A surface that mixes greasy side chains with charged and polar ones poses a double problem for a binder, which must cover the nonpolar patches without stranding polar groups away from water. The site considered here is such a surface, built from helices, strands and a loop of a MarR family winged helix-turn-helix transcriptional regulator from Trueperella (the sequence may represent one domain). The binder is a nanobody, numbered sequentially along its chain. Nothing is measured in a laboratory: the structures and the effect of each mutation are computed predictions.

Target sequence: MQKISPHQETKYVVVDALRRFSEIAEQAIDMGAAGKHIHRTDMRTLSILQRNFANGKDVTTSSIARALGISAPSATSLVDRLESRGHAQRMRSTIDRRIVNVLPTATALQEARDIFLPISQAILESLDGFSEQELTVASEVLSSAAKALEKHIDAQRE

Starting nanobody: QVQLVESGGGLVQAGGSLRLSCAASGRAAFLFVTGWFRQAPGKEREIVGAINLLFGPTYYADSVRGRVTISRDYAQNTVYLQMNSLKPEDTAVYYCAAAPEFFTLSRAKPEDFDYWGQGTQVTVSS

In silico complex, binder last:
């Protein structure tokens, strides 16, 4: 009885590689954030907010609470802290004035770029030995995994 | 509501230069891919170039490569298209567009962009 096929085994190799990359990437981000004004946890929060707003979703304090799995008072405190540090801003919707969106400031985006650009450059240099076809397949695999994880997270928060 | 506004179009003589601006507001101001497209009378909309604002790479179509530069002012949420050595065949309505997700810039199509400006006319006289 075959318990695991070569194809299935290769899928596990990809999953393990993703796990290891995620762990190392977190360390690189933490080291890059040293001495910056923005905290790593705040960067993650702001990235989620920006992505949701860009995709047409309102980014209110209640939607933040839902996305992060925290209480409404905790989400309010988080937003107040981000705003006091100059990393987030509250912007009232021009379409529905009852809606107040929470969005990154230009300062927060610049600090995030300062952290991410060196990391991305190091990764790009490591990819020089791959063909365009190999990189295209890799990007498809990575995108598929990211989408599956987003779906998993959304299902847990419902 | 209009979230991308082009400006800087006009009439210019062949060999001249022109800088187009794309000012972003609302949701479009938070997107990481901006593209410049153009449409000449009777032709389909074609890409001029694109920029990934997060990582910095740019793409330029072969027809304009070496003659155009895309840049950004992050403080003003504005992307620029500097065009030099203009030719009569560059005459077109120029549009900026913005997209929420990354994709291969050299394969960018109009369908990949969710936000569009109204366009600005560029006319290059011989």
């Amino acid at each position: 009885m075959q318990k695991i096929s070569p194809h299935q085994e290769t899928k596990y190799v990809v999953v393990d590689a993703l796990r290891r990359f995620s762990e190392i990437a977190e360390q690189a981000i933490d080291m890059g954030a040293a001495g910056k004004h923005i905290h790593r946890t705040d960067m993650r929060t702001l990235s989620i907010l920006q992505r949701n707003f860009a995709n047409g979703k309102d980014v209110t304090t209640s939607s933040i609470a839902r996305a992060l799995g925290i209480s409404a008072p905790s989400a309010t405190s988080l937003v107040d802290r981000l705003e006091s540090r100059g990393h987030a801003q509250r912007m009232r919707s021009t379409i529905d004035r009852r809606i107040v969106n929470v969005l990154p400031t230009a300062t927060a985006l610049q600090e995030a770029r300062d952290i991410f650009l060196p990391i991305s450059q190091a990764i790009l240099e490591s990819l020089d030995g791959f063909s365009e076809q190999e990189l295209t397949v890799a990007s498809e695999v990575l995108s598929s995994a990211a989408k599956a994880l987003e779906k998993h997270i959304d299902a847990q928060r419902e | 509501q209009v979230q991308l506004v082009e400006s800087g179009g006009g009439l210019v003589q062949a060999g001249g230069s022109l800088r187009l601006s794309c000012a972003a507001s609302g949701r479009a101001a938070f997107l990481f891919v901006t593209g410049w497209f153009r449409q000449a009378p009777g032709k389909e909309r074609e890409i001029v170039g694109a920029i990934n604002l997060l990582f910095g790479p740019t793409y330029y179509a072969d027809s304009v490569r070496g003659r155009v530069t895309i840049s950004r002012d992050y403080a003003q949420n504005t992307v620029y298209l500097q065009m030099n050595s203009l030719k009569p065949e560059d005459t077109a309505v120029y549009y900026c567009a913005a997209a929420p997700e990354f994709f291969t810039l050299s394969r960018a199509k109009p369908e990949d962009f969710d936000y569009w400006g109204q366009g600005t006319q560029v006319t290059v006289s011989s």

In the starting model, the nanobody's CDR1 loop supplies much of the interface. Its Arg27 reaches the target's Phe53 and the loop from Gly56 to Asp58, while its Phe30, Leu31 and Phe32 lie across the target's Gln50, Phe53, Ala54 and Leu103. Farther along, the nanobody's Phe55, Tyr74 and Arg107 meet the target's Ser120, Arg113 and Glu132, respectively. All mutations are in the nanobody, and each mutant is compared with the parent sequence, meaning the best design up to that point.

Leu54Tyr in CDR2, combined with Arg107Asn in CDR3, is predicted to diminish binding. In the parent, Leu54 only grazes the target's Arg113 and Leu117, while Arg107 forms a salt bridge with its Glu132. The mutant cannot be placed reliably on the target. A bulkier ring or the lost charge could be responsible, and the pair is discarded.

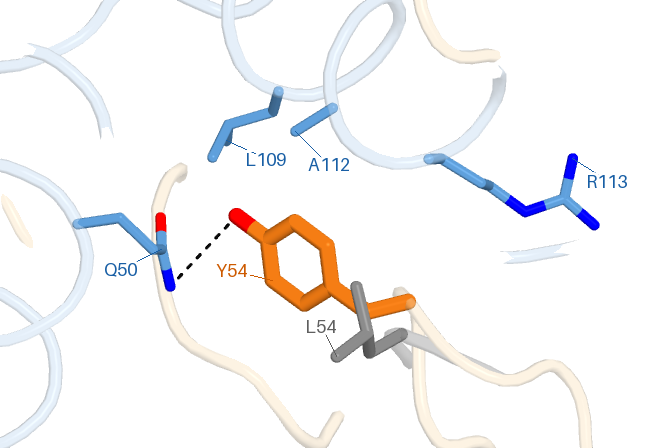
Leu54Tyr near the target's Gln50, Leu109, Ala112 and Arg113, with the old side chain gray, the new one orange and target residues blue. Throughout, dashed lines are the polar contacts of just the one model drawn; the text counts only contacts that most of the models share.

Phe32Ser in CDR1 leaves the ranking essentially unchanged. The phenyl ring rests against the target's Gln50, whereas serine makes no lasting contact, and the nanobody's Phe30 picks up the target's Leu109. The ring appears dispensable in this setting, but with no gain the parent sequence stays.

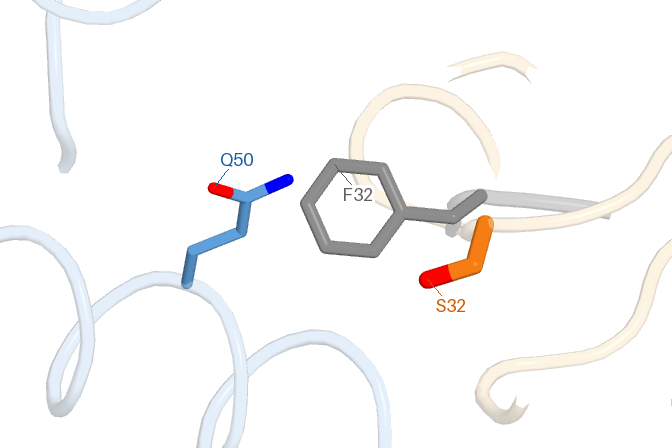
Phe32Ser beside the target's Gln50.

The Arg27Ile mutant is expected to be a much weaker binder. Arginine donates hydrogen bonds to the backbone of the target's Phe53 and Lys57, lies against Phe53 and Gly56, and pairs with Asp58. Isoleucine has neither the reach nor the polar groups to do this, which probably explains why no dependable binding arrangement emerges.

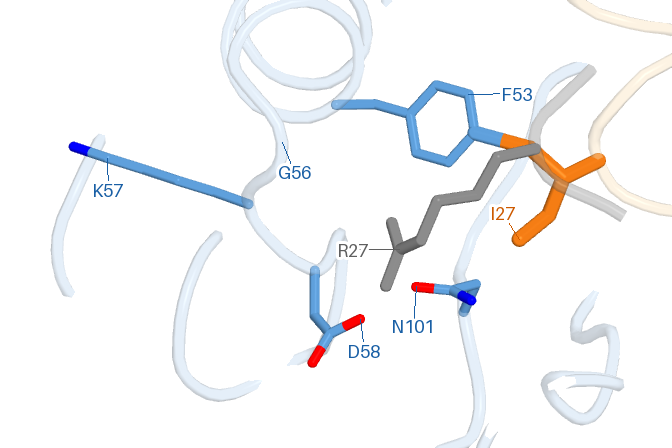
Arg27Ile with the target's Phe53, Gly56, Lys57, Asp58 and Asn101.

Tyr115Met, in CDR3, has no appreciable effect on predicted binding and is not kept. Neither side chain holds a contact with the target. Elsewhere, the nanobody's Phe30 gains the target's Leu109, and its Arg27 loses the salt bridge to Asp58, a hint that this ion pair is not the whole of the arginine's contribution.

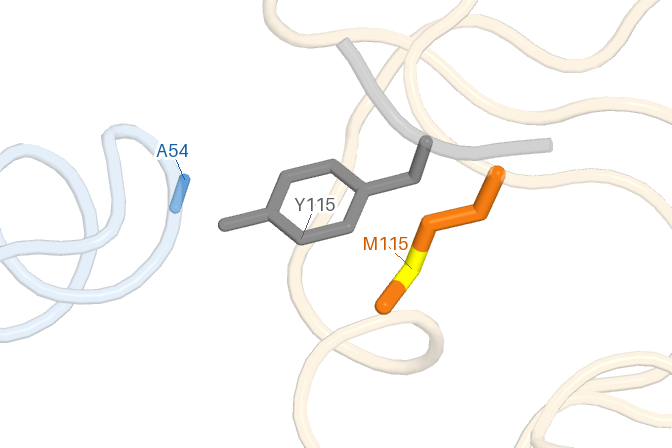
Tyr115Met and the target's Ala54.

Gly26Ser is predicted to destabilize the complex severely. This CDR1 glycine just brushes the target's Phe53, and the serine mutant has no well-defined position on the target. So slight a contact does not explain the loss. Glycine permits backbone angles and tight turns that other residues resist, and it may be needed to position the neighbouring Arg27.

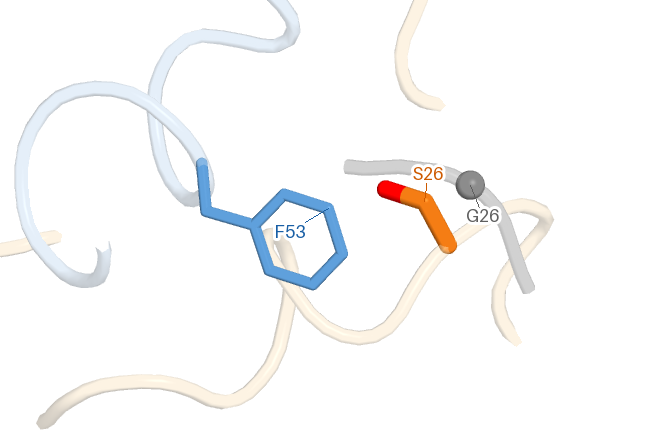
Gly26Ser near the target's Phe53.

Asn52Asp together with Leu54Gln, both in CDR2, ranks better and becomes the parent sequence. Position 52 makes no persistent contact before or after. Gln54 lightly touches the target's Arg51 and Leu117, where leucine grazed Arg113 and Leu117. The clearer changes are in CDR1, with Phe30 gaining the target's Met91 and Phe32 its Ala54. An added negative charge may suit a site bearing arginines, but neither mutation can be credited separately.

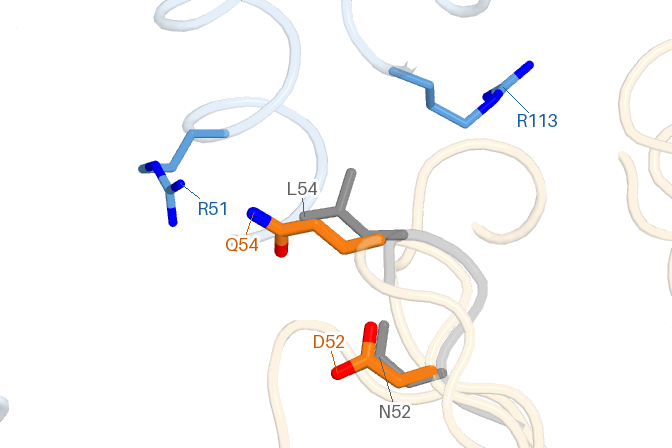
Leu54Gln and Asn52Asp with the target's Arg51 and Arg113.

On this new parent, Gly26Asn ranks far worse. The glycine now has no stable contact with the target, yet replacing it again leaves the model without a reliable arrangement. Since both serine and asparagine are poorly tolerated, the likely requirement is glycine's small size or backbone freedom.

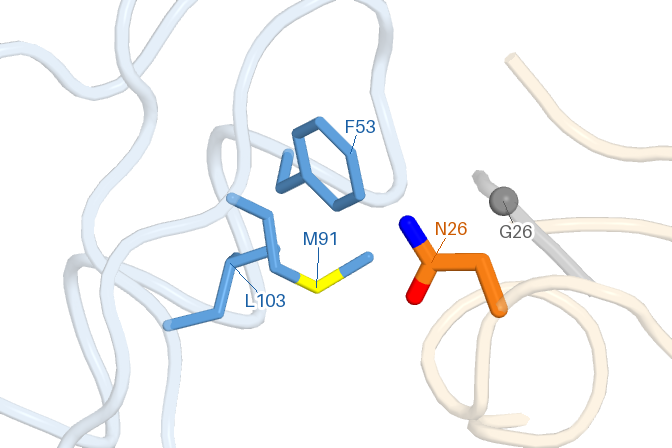
Gly26Asn, laid onto the parent's pose, with the target's Phe53, Met91 and Leu103.

A large drop in binding is predicted for Pro100Leu in CDR3. The proline sits against the target's Ala54, and the leucine mutant cannot be positioned with confidence. Proline is compact and restrains its own backbone, so leucine may loosen the loop, crowd the contact, or both.

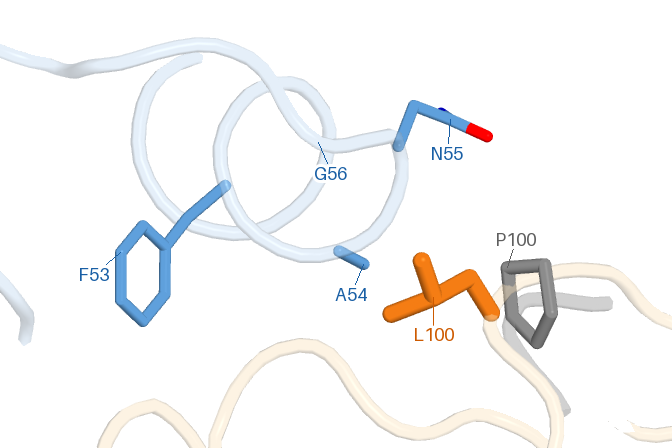
Pro100Leu, laid onto the parent's pose, with the target's Phe53, Ala54, Asn55 and Gly56.

Combining Arg27Glu with Phe30Val gives a mutant expected to be a far weaker binder. It has no convincing placement, and two sets of contacts are at stake. Glutamate cannot replace arginine's hydrogen bonds to the target backbone and should be repelled by the target's Asp58. Valine is probably too short to span the target's Gln50, Phe53, Met91 and Leu103 as Phe30 does. Either change could account for the result.

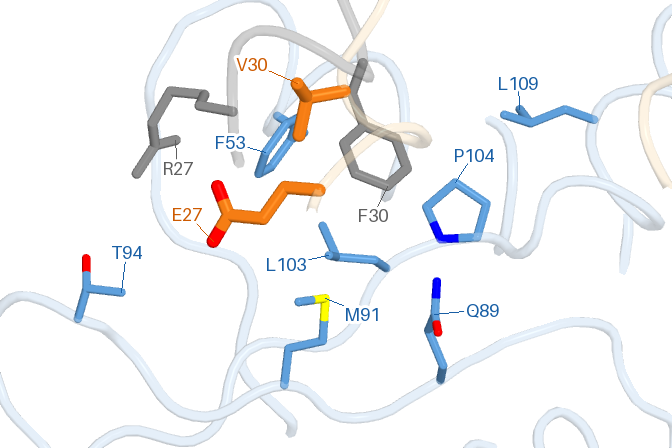
Phe30Val and Arg27Glu with target residues including Phe53, Met91, Leu103 and Leu109.

Phe32Pro is predicted to destabilize the complex. The parent's ring touches the target's Gln50 and Ala54, and proline keeps neither contact. Serine also gave up contact here without penalty, though in an earlier parent. The difference may therefore lie in proline's constrained backbone and missing amide hydrogen, which could distort CDR1.

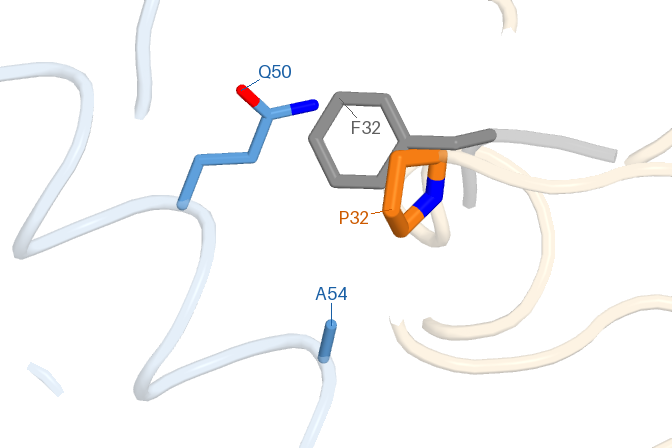
Phe32Pro beside the target's Gln50 and Ala54.

The pairing of Leu53Met in CDR2 with Arg107Gln in CDR3 ranks much worse, and its position on the target is uncertain. Neither original residue has a sustained target contact in this parent, so the contacts offer no explanation. This pair and the earlier one containing Arg107Asn both remove the same positive charge, but neither isolates its effect.

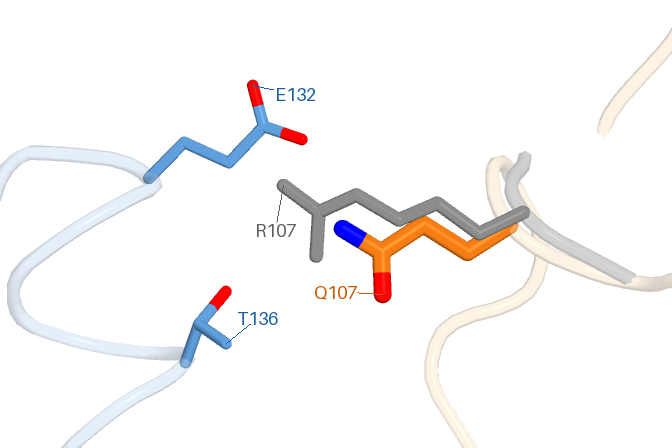
Arg107Gln, laid onto the parent's pose, with the target's Glu132 and Thr136.

Phe30Tyr ranks about level with the parent sequence, which is retained. Tyrosine keeps the ring contacts with the target's Gln50, Phe53 and Leu103 and exchanges Met91 for Leu109. Its backbone hydrogen-bonds to Gln50, and its hydroxyl reaches the backbone of Pro104, while the nanobody's Arg27 loses its salt bridge. Either aromatic ring seems to fit. An added hydrogen bond need not be a net gain, because its partners must first give up water.

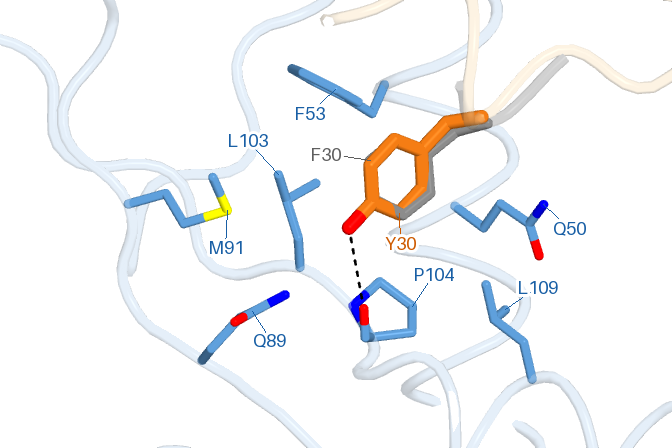
Phe30Tyr among target residues including Gln50, Phe53, Leu103, Pro104 and Leu109.

Gly56Phe, in the nanobody's CDR2, is predicted to boost binding greatly and is carried forward. The glycine has no lasting contact, whereas phenylalanine lies against the target's Ser120 and hydrogen-bonds through its backbone to Arg113. The backbone of the nanobody's Asp52 also engages Arg113, its Gln54 meets the target's Ala112, and its Phe30 reaches Pro104. The ring plausibly covers unused helix surface and helps settle the whole loop against the target.

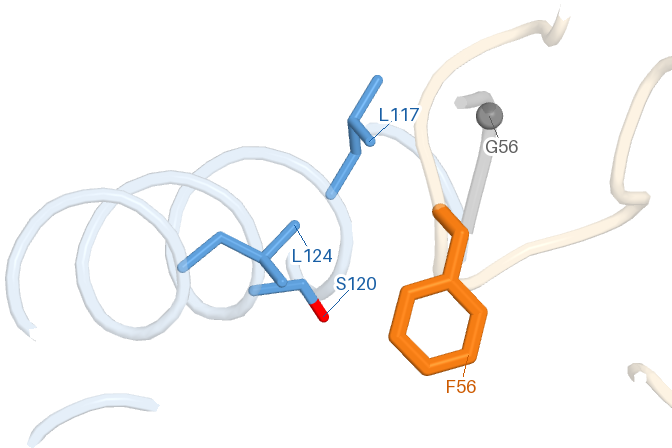
Gly56Phe, with the old binder laid onto the new pose, near the target's Leu117, Ser120 and Leu124.

Arg27Glu with Asp52Glu is expected to make a much weaker binder. Glu52 preserves the backbone hydrogen bond to the target's Arg113. Glu27, however, abandons the arginine's partners Phe53, Gly56 and Lys57 for the target's Ser93 and Asn101. The rest of CDR1 shifts too: Phe30 loses the target's Gln50, Phe53 and Leu103, while Ala28 takes up Phe53 and Leu31 takes up Leu103 and Pro104. This slippage points toward position 27, although a cost from Glu52 cannot be excluded.

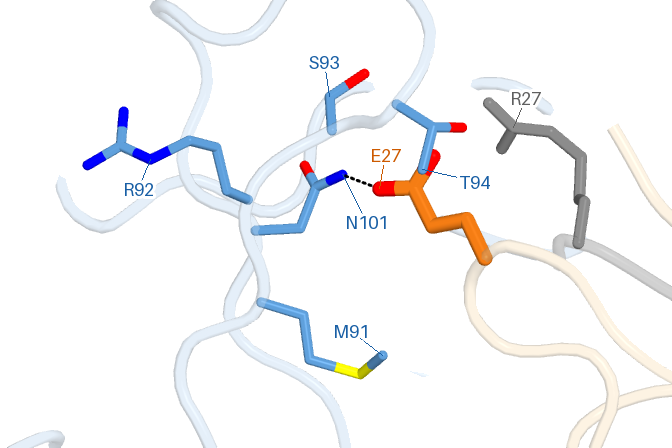
Arg27Glu, with the old binder laid onto the new pose, near the target's Met91, Arg92, Ser93, Thr94 and Asn101.

Phe30Ile in CDR1, joined by Pro57Val in CDR2, is predicted to diminish binding sharply, and no trustworthy arrangement is found. In the parent, Phe30 spreads across the target's Phe53, Met91, Leu103, Pro104 and Leu109, and Pro57 rests on its Leu117 and Leu124. Both replacements are hydrophobic, which suggests that the shape of a flat ring, the rigidity of proline, or both matter beyond simple greasiness.

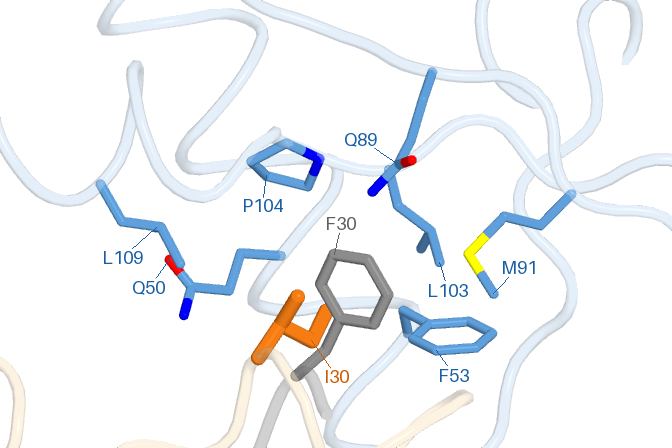
Phe30Ile among target residues including Phe53, Met91, Leu103, Pro104 and Leu109.

Predicted binding holds steady with Leu31Ala, and the parent is kept. Leucine contacts the target's Ala54, while alanine only skims Gln50 and Ala54. In CDR1, Phe30 loses the target's Met91 and Phe32 loses Arg51 and Ala54. In CDR2, Asp52 gains a salt bridge with the target's Arg113, Leu53 gains Gln50 and Phe56 gains Leu124. Gains in one loop may offset losses in the other.

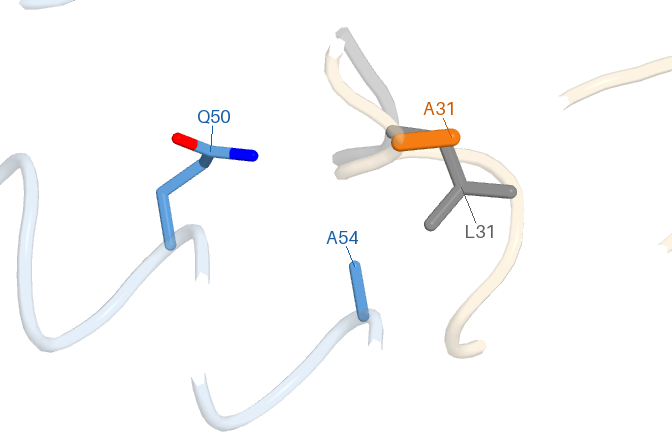
Leu31Ala beside the target's Gln50 and Ala54.

Leu53Tyr ranks worse than the parent sequence. Leucine makes only glancing contact with the target's Gln50, Leu109 and Arg113, and tyrosine presses more fully against Gln50 and Leu109. The contacts alone thus do not explain the decline. The larger, stiffer side chain may strain the surrounding fit.

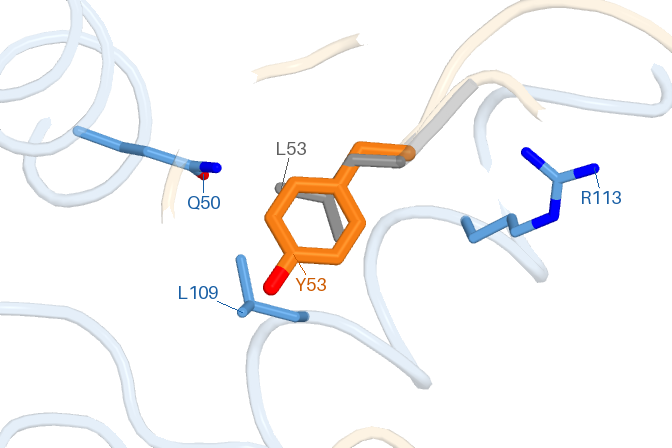
Leu53Tyr with the target's Gln50, Leu109 and Arg113.

Gln54Ile is predicted to stabilize the complex and is adopted. Glutamine hydrogen-bonds to the target's Gln50 and touches Ala112. Isoleucine gives up that bond, keeps Ala112 and adds Phe116, while the nanobody's Phe30 loses the target's Pro104. With CDR2 seated as it now is, covering a nonpolar patch appears to be worth more than the polar contact.

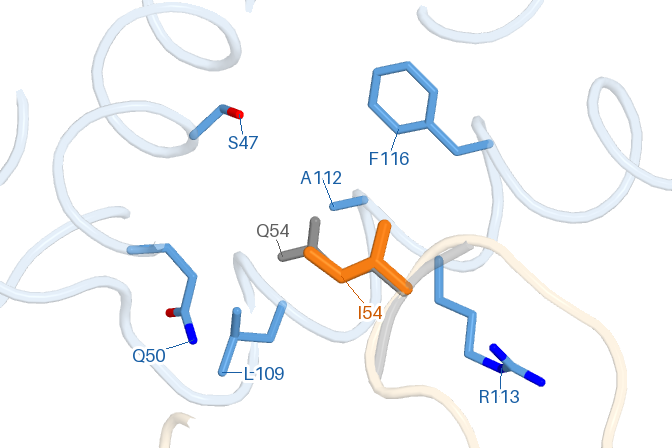
Gln54Ile among target residues including Gln50, Ala112, Arg113 and Phe116.

This mutant is the best design overall. It ranks far better than the starting nanobody and has a confidently predicted interface. Its differences from the start all lie in CDR2: Asn52Asp, Leu54Ile (by way of glutamine) and Gly56Phe.

Final nanobody: QVQLVESGGGLVQAGGSLRLSCAASGRAAFLFVTGWFRQAPGKEREIVGAIDLIFFPTYYADSVRGRVTISRDYAQNTVYLQMNSLKPEDTAVYYCAAAPEFFTLSRAKPEDFDYWGQGTQVTVSS

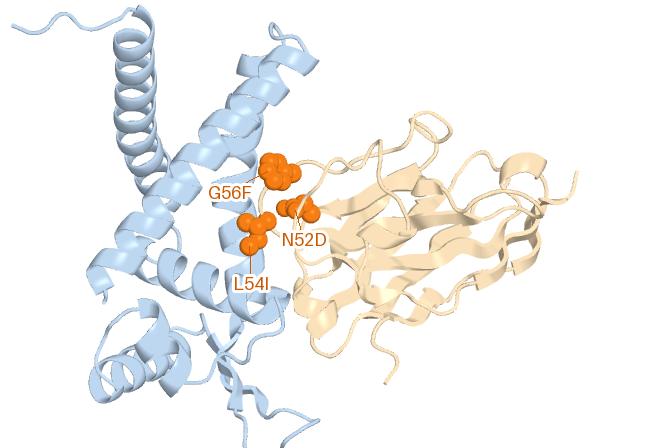
The final complex, with the target pale blue, the nanobody pale orange and the side chains that differ from the start as orange spheres.

The predictions favor a binder that holds this target in two places. In CDR1, they favor arginine at position 27, donating hydrogen bonds to the backbone of the target's Phe53 and Lys57 near Asp58, with glycine before it. Position 30 suits an aromatic ring, phenylalanine or tyrosine, over the target's Phe53 and Leu103. In CDR2, they favor a largely hydrophobic run against the target's helix: Leu53 at Leu109, Ile54 at Ala112 and Phe116, Phe55 at Phe116 and Ser120, and Pro57 at Leu117 and Leu124. Phenylalanine at position 56 brings the largest predicted gain, and its backbone joins that of Asp52 in hydrogen bonding to the target's Arg113.

Around these contacts, the nanobody's Tyr74 meets the target's Ala106, Leu109 and Gln110, and its Glu101 and Arg107 pair with the target's Arg51 and Glu132, although none is tested alone. Binder positions 31, 32 and 115 each tolerate a smaller side chain. The predictions disfavor replacing the binder's Gly26, Arg27 or Pro100, and placing proline at 32 or tyrosine at 53. Branched aliphatic residues at 30 and substitutions for Pro57 or Arg107 also warrant caution, though that evidence comes only from double mutants.